Fitting a nanobody to an Escherichia coli DUF551 protein

The surface this nanobody covers is a patch of strands and neighbouring loops on a DUF551 domain-containing protein from Escherichia coli. The strands offer aromatic and other nonpolar side chains, while the loops are rich in prolines and acidic residues.

Target sequence: MPEFDGPTPVTPDGWISCSERMPNDAQWCVVNTEYGYYVQCWSEGQGWLGDDISIPKCDVINWMPLPEPPQG

Starting nanobody: QVQLQESGGGLVQPGGSLRLSCAASGSTDSILLMGWYRQAPGKQRELVAAILIDGNTNYADSVKGRFTISRDNAKNTVYLQMNSLKPEDTAVYYCTALDLSLGIFYWGQGTQVTVSS

Residues are numbered sequentially along each chain, without an antibody scheme. Every structure here, and every judgement of stronger, weaker or unchanged binding, is computed rather than measured. Each mutant is made from the running best, initially the starting nanobody, which has no reliable placement on the target.

Is binding impaired by F105L in the binder's CDR3? No, it is predicted to be preserved. Leucine replaces an aromatic ring with a smaller nonpolar group, but neither version docks convincingly, so there are no contacts to compare. The start remains the running best.

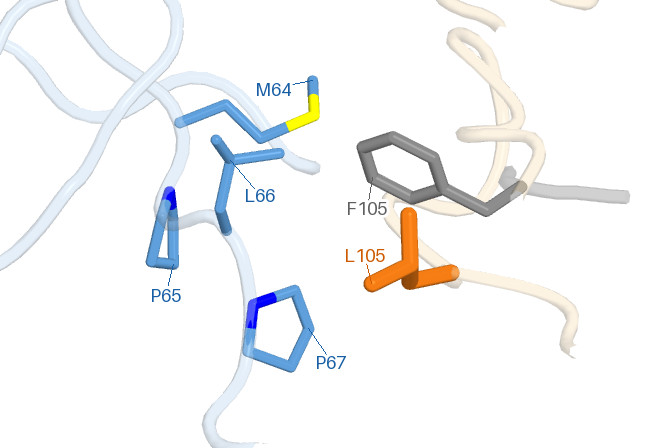
F105L near target M64, P65, L66 and P67, with the old side chain gray, the new one orange and target residues blue. In every panel, a dashed line is a polar contact in that particular model; a bond that most other predictions lack is treated as absent in the text.

Is G103N in CDR3 a help, a hindrance or neither? Neither, by prediction. Asparagine adds a polar side chain where glycine has none, yet the binder's placement stays uncertain and the mutation is dropped.

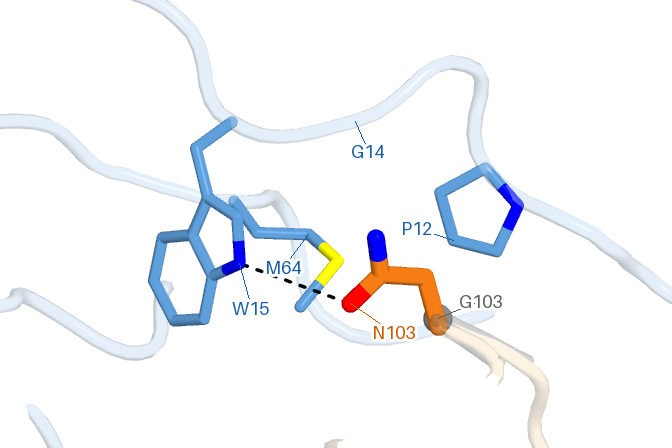
G103N near target P12, G14, W15 and M64, with the old binder laid onto the new pose.

Imagine a binder differing from the running best only by T57Y in CDR2 and L102F in CDR3: how would its affinity compare? Its predicted affinity is comparable. Adding aromatic rings to both loops yields no dependable binding mode, and neither is kept.

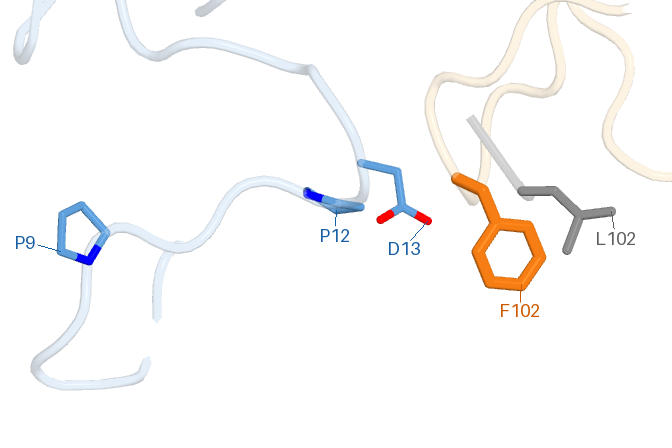
L102F near target P9, P12 and D13.

Are L102I and G103I in CDR3 likely to make the binder stickier? No, binding is expected to be unchanged. This mutant can be placed on the target, with I103 resting against target D13 and M64, although I102 finds no lasting partner. The new packing brings no evident advantage, so the start stands.

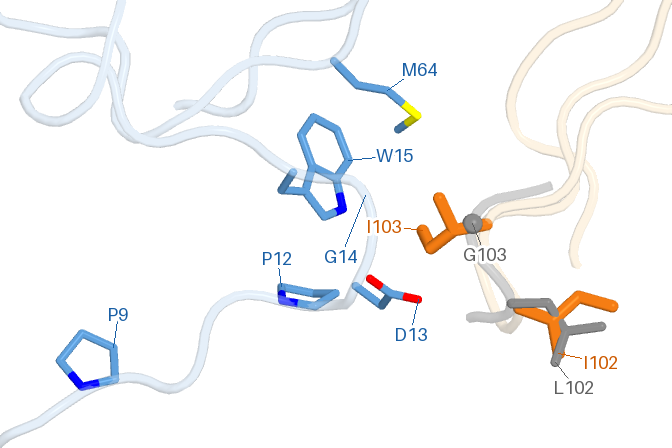
G103I and L102I near target P9, P12, D13, W15 and M64.

How would you characterise the outcome of D54T in CDR2? Computed binding is unchanged. The mutation removes a negative charge, and the threonine makes no consistent contact with the target, which may explain the indifference. D54 stays.

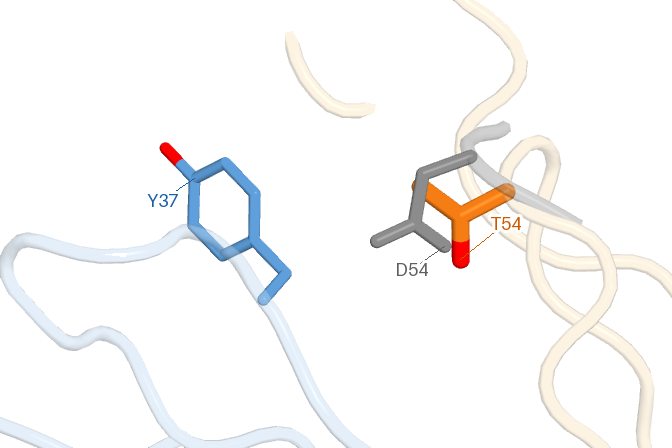
D54T near target Y37.

Does the Y59I mutant, altered in CDR2, show enhanced affinity over the running best? No, modelled affinity is comparable. Neither the aromatic tyrosine nor the branched isoleucine gives a trustworthy complex to interpret, and Y59 is retained.

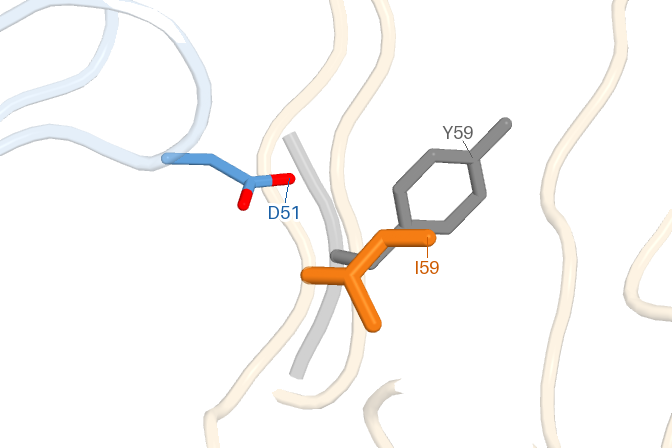
Y59I near target D51.

Is binding impaired by T57S in CDR2 together with L100E in CDR3? No, the prediction is that it holds. In the mutant, S57 grazes target D51, while E100 lies against target Y37 and hydrogen-bonds to it. These contacts look reasonable but bring no clear gain, and the pair is set aside.

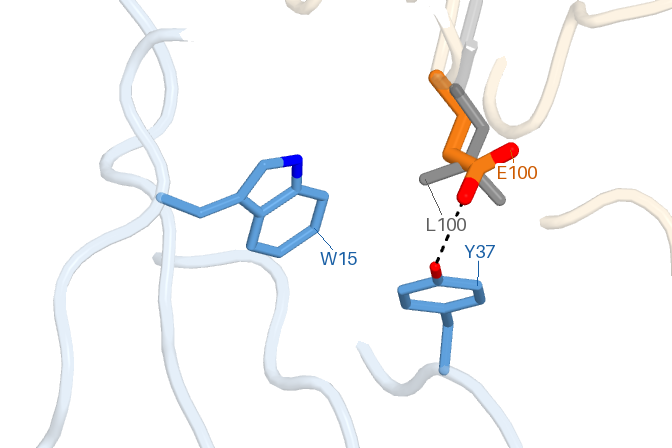
L100E near target W15 and Y37.

What is your verdict on L100I in CDR3: help, hindrance or neither? Neither, as computed. Isoleucine moves the side chain's branch closer to the backbone, and the binder still lacks a settled position. L100 stays.

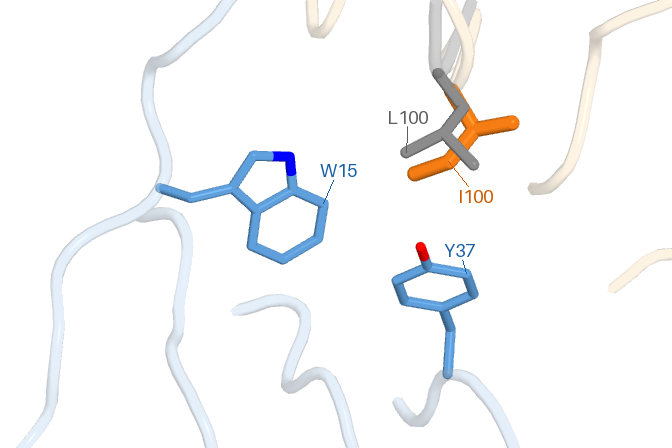
L100I near target W15 and Y37.

Suppose the only differences from the running best are D54G and N58Q in CDR2: how would affinity compare? It is predicted to be roughly unchanged. Removing an acidic side chain and lengthening an amide leave the docking unresolved, so neither is carried forward.

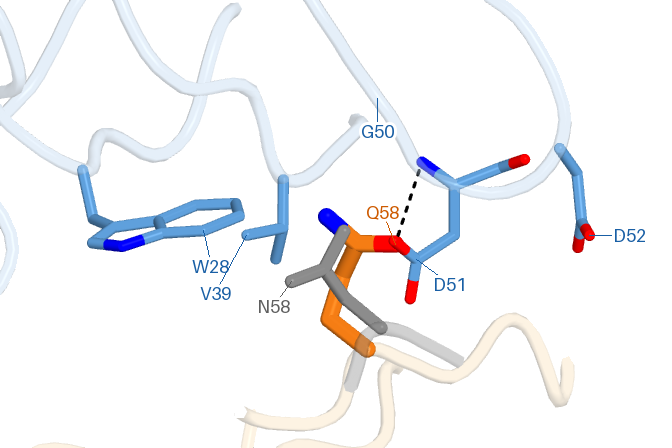
N58Q near target W28, V39, G50, D51 and D52.

Are A50V and T57S in CDR2 likely to make the binder stickier? Yes, it is predicted to be stickier, and this mutant becomes the running best. Where the start has no reliable pose, V50 now sits against target V39 and S57 brushes target D51. Valine's extra methyl groups plausibly help it reach the nonpolar strand surface. T57S brings no gain alongside L100E, which also points toward A50V, but neither mutation is tested alone.

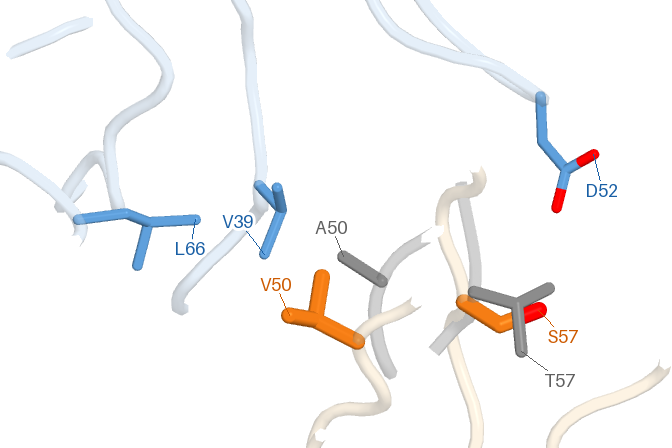
A50V and T57S near target V39, D52 and L66.

How would you characterise L33F in CDR1 combined with Y59R in CDR2? Predicted binding is impaired, and both are discarded. L33 only skims target V30, V39 and L66, whereas F33 presses on V30 and L66. R59 keeps the backbone hydrogen bond that Y59 makes to target D51 and adds a salt bridge with it, and binder L52 gains packing on target Y37. The contacts look richer, so they do not explain the loss, and the blame cannot be divided between the mutations.

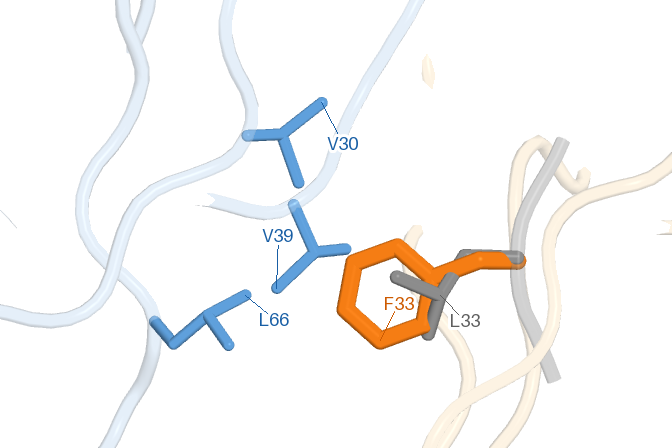
L33F near target V30, V39 and L66.

Does the mutant with L102G and I104R in CDR3 show enhanced affinity? No, its computed affinity is comparable. A glancing contact from L102 to target P12 gives way to an equally light one from G102 to target D13. Position 104 has no stable partner as either isoleucine or arginine. Both positions seem peripheral, and the running best stays as it is.

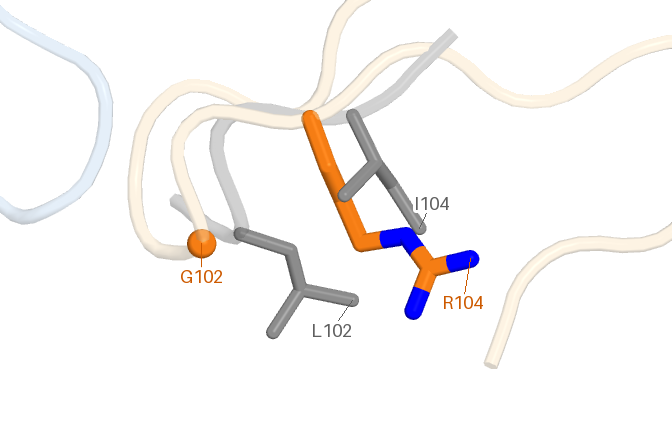
L102G and I104R, with no target residue close enough to be drawn.

Is binding impaired by L52V in CDR2 with F105Q in CDR3? No, it is preserved in the model, although the pose shifts. L52 lies against target Y38 and V39, while the shorter V52 meets target V30 and Y37. F105 rests on target L66 and P67; Q105 keeps the P67 contact and hydrogen-bonds to the backbone of target E68. Elsewhere, binder L32 gains packing on target W15 and V30, and binder L33 settles on target P67, which the binder's own Y37 no longer packs against. Gains and losses may cancel, and neither mutation is kept.

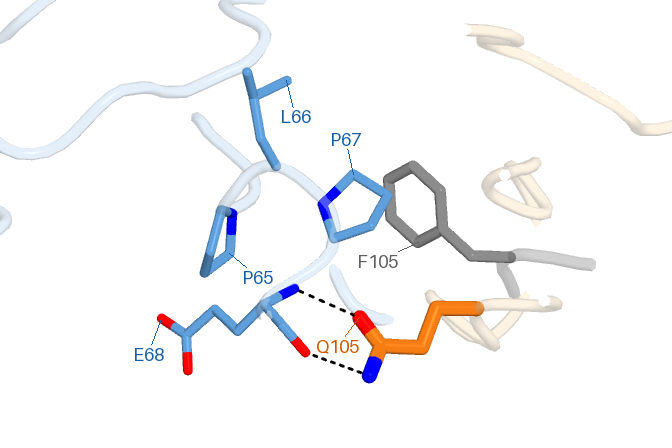
F105Q near target P65, L66, P67 and E68.

Are L32G in CDR1 and F105G in CDR3 a help, a hindrance or neither? They are a large predicted help, and both join the running best. Locally, contact is lost: L32 leans on target Y37 but G32 has no steady partner, and the packing of F105 on target L66 and P67 dwindles to a light touch on P67.

The pose also shifts. The binder's Y37 gives up its packing and hydrogen bond with target P67, while binder L33 now packs against target L66, framework R45 against target P69, and binder L52 against target V30. A reasonable inference is that removing bulk lets the rest of the binder seat better. The more modest reductions F105L and F105Q bring no gain in their own settings, but neither glycine is tested alone, so the credit belongs to the pair.

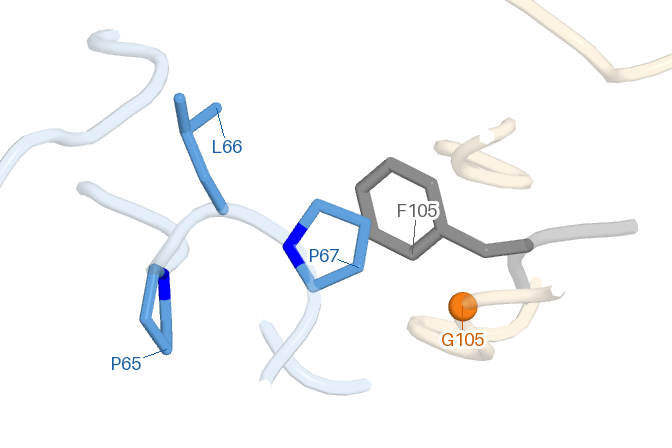
F105G near target P65, L66 and P67.

Imagine the running best with N58G in CDR2 as its only change: how would affinity compare? Predicted affinity is higher, and the mutation is carried forward. N58 lies against target V39 and D51, whereas G58 only grazes these and target W28. Nearby, binder N56 gains packing on target Y38 and a hydrogen bond to the backbone of target V39, though binder L98 loses its contact with target L66. Glycine's small size or backbone freedom may let CDR2 fit the target strand more closely. The longer glutamine, tried with D54G on the starting binder, would offer neither.

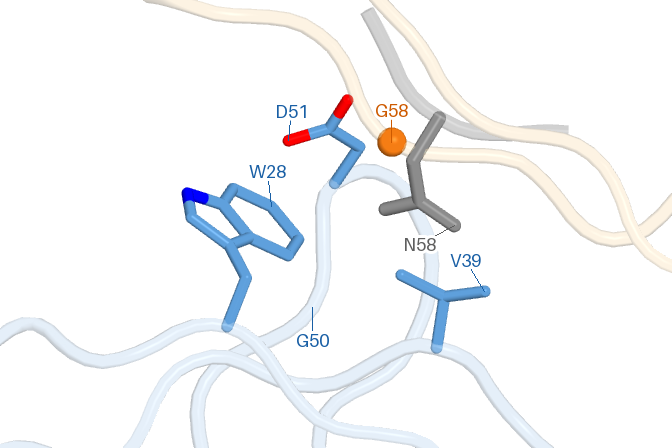
N58G near target W28, V39, G50 and D51.

Are L98F and L100I in CDR3 likely to make the binder stickier? No, it is predicted to be far less sticky, and both are rejected. F98 covers target M64 and P67 just as L98 does. I100 keeps leucine's packing on target W15, V30, Y37 and M64 but lacks its backbone hydrogen bond to W15. The backbone hydrogen bond between binder G103 and target D13 also disappears, as does the packing of binder L33 on target L66 and binder L52 on target V30.

A larger ring or an earlier branch may distort CDR3 and unseat the neighbouring loops. L100I alone is neutral in the starting binder, but that design has no settled pose to disturb, so L98F cannot take sole blame.

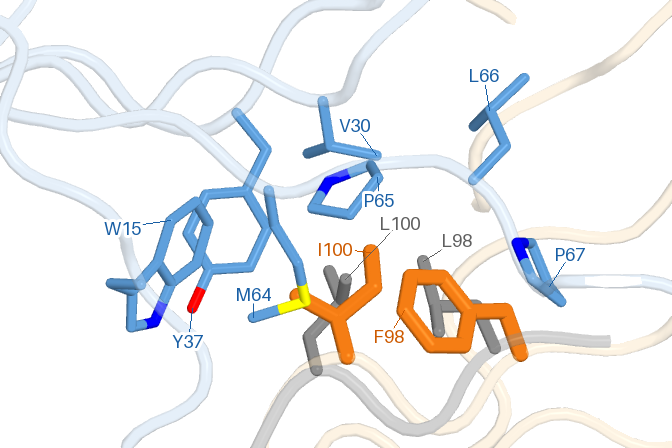
L100I and L98F near target W15, V30, Y37, M64 and P67.

The best design overall carries L32G, A50V, T57S, N58G and F105G. It is predicted to bind far better than the start, with a confidently modelled interface.

Final nanobody: QVQLQESGGGLVQPGGSLRLSCAASGSTDSIGLMGWYRQAPGKQRELVAVILIDGNSGYADSVKGRFTISRDNAKNTVYLQMNSLKPEDTAVYYCTALDLSLGIGYWGQGTQVTVSS

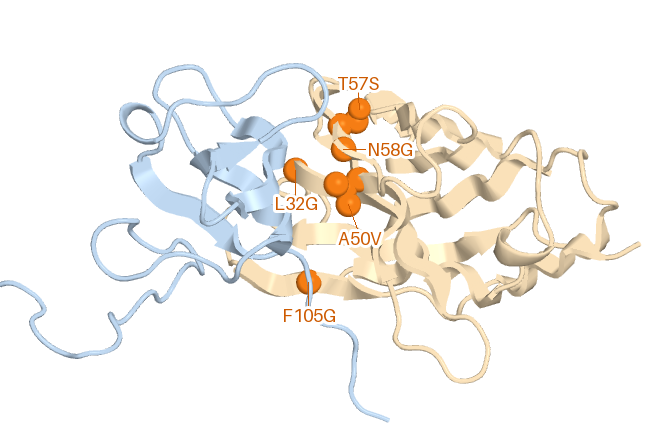
The whole final complex, with the target pale blue, the binder pale orange and the side chains that differ from the start as orange spheres.

The predictions favor medium-sized aliphatic side chains against this target's nonpolar face. Binder V50 meets target V39 and L66, binder L33 also meets L66, and binder L52 spans target V30, Y37, Y38 and V39. In CDR3, L98 covers target M64 and P67, while L100 nestles among target W15, V30, Y37 and M64. The framework extends the patch, with L47 on target W28, R45 on target P69, and the W107 ring along target P67 to P70.

The favored polar contacts rely largely on backbone atoms. Binder N56, Y59, L100, G103 and W107 hydrogen-bond to target V39, D51, W15, D13 and E68 respectively, and the positive charge of binder K64 pairs with target D51.

Around this core, the predictions favor glycine at binder position 58 and at 32 and 105 together, along with valine at 50 paired with serine at 57. They disfavor L33F with Y59R and, most strongly, L98F with L100I. The safest choice in these models is to keep the leucines at 33, 98 and 100 and avoid bulky side chains where the glycines sit.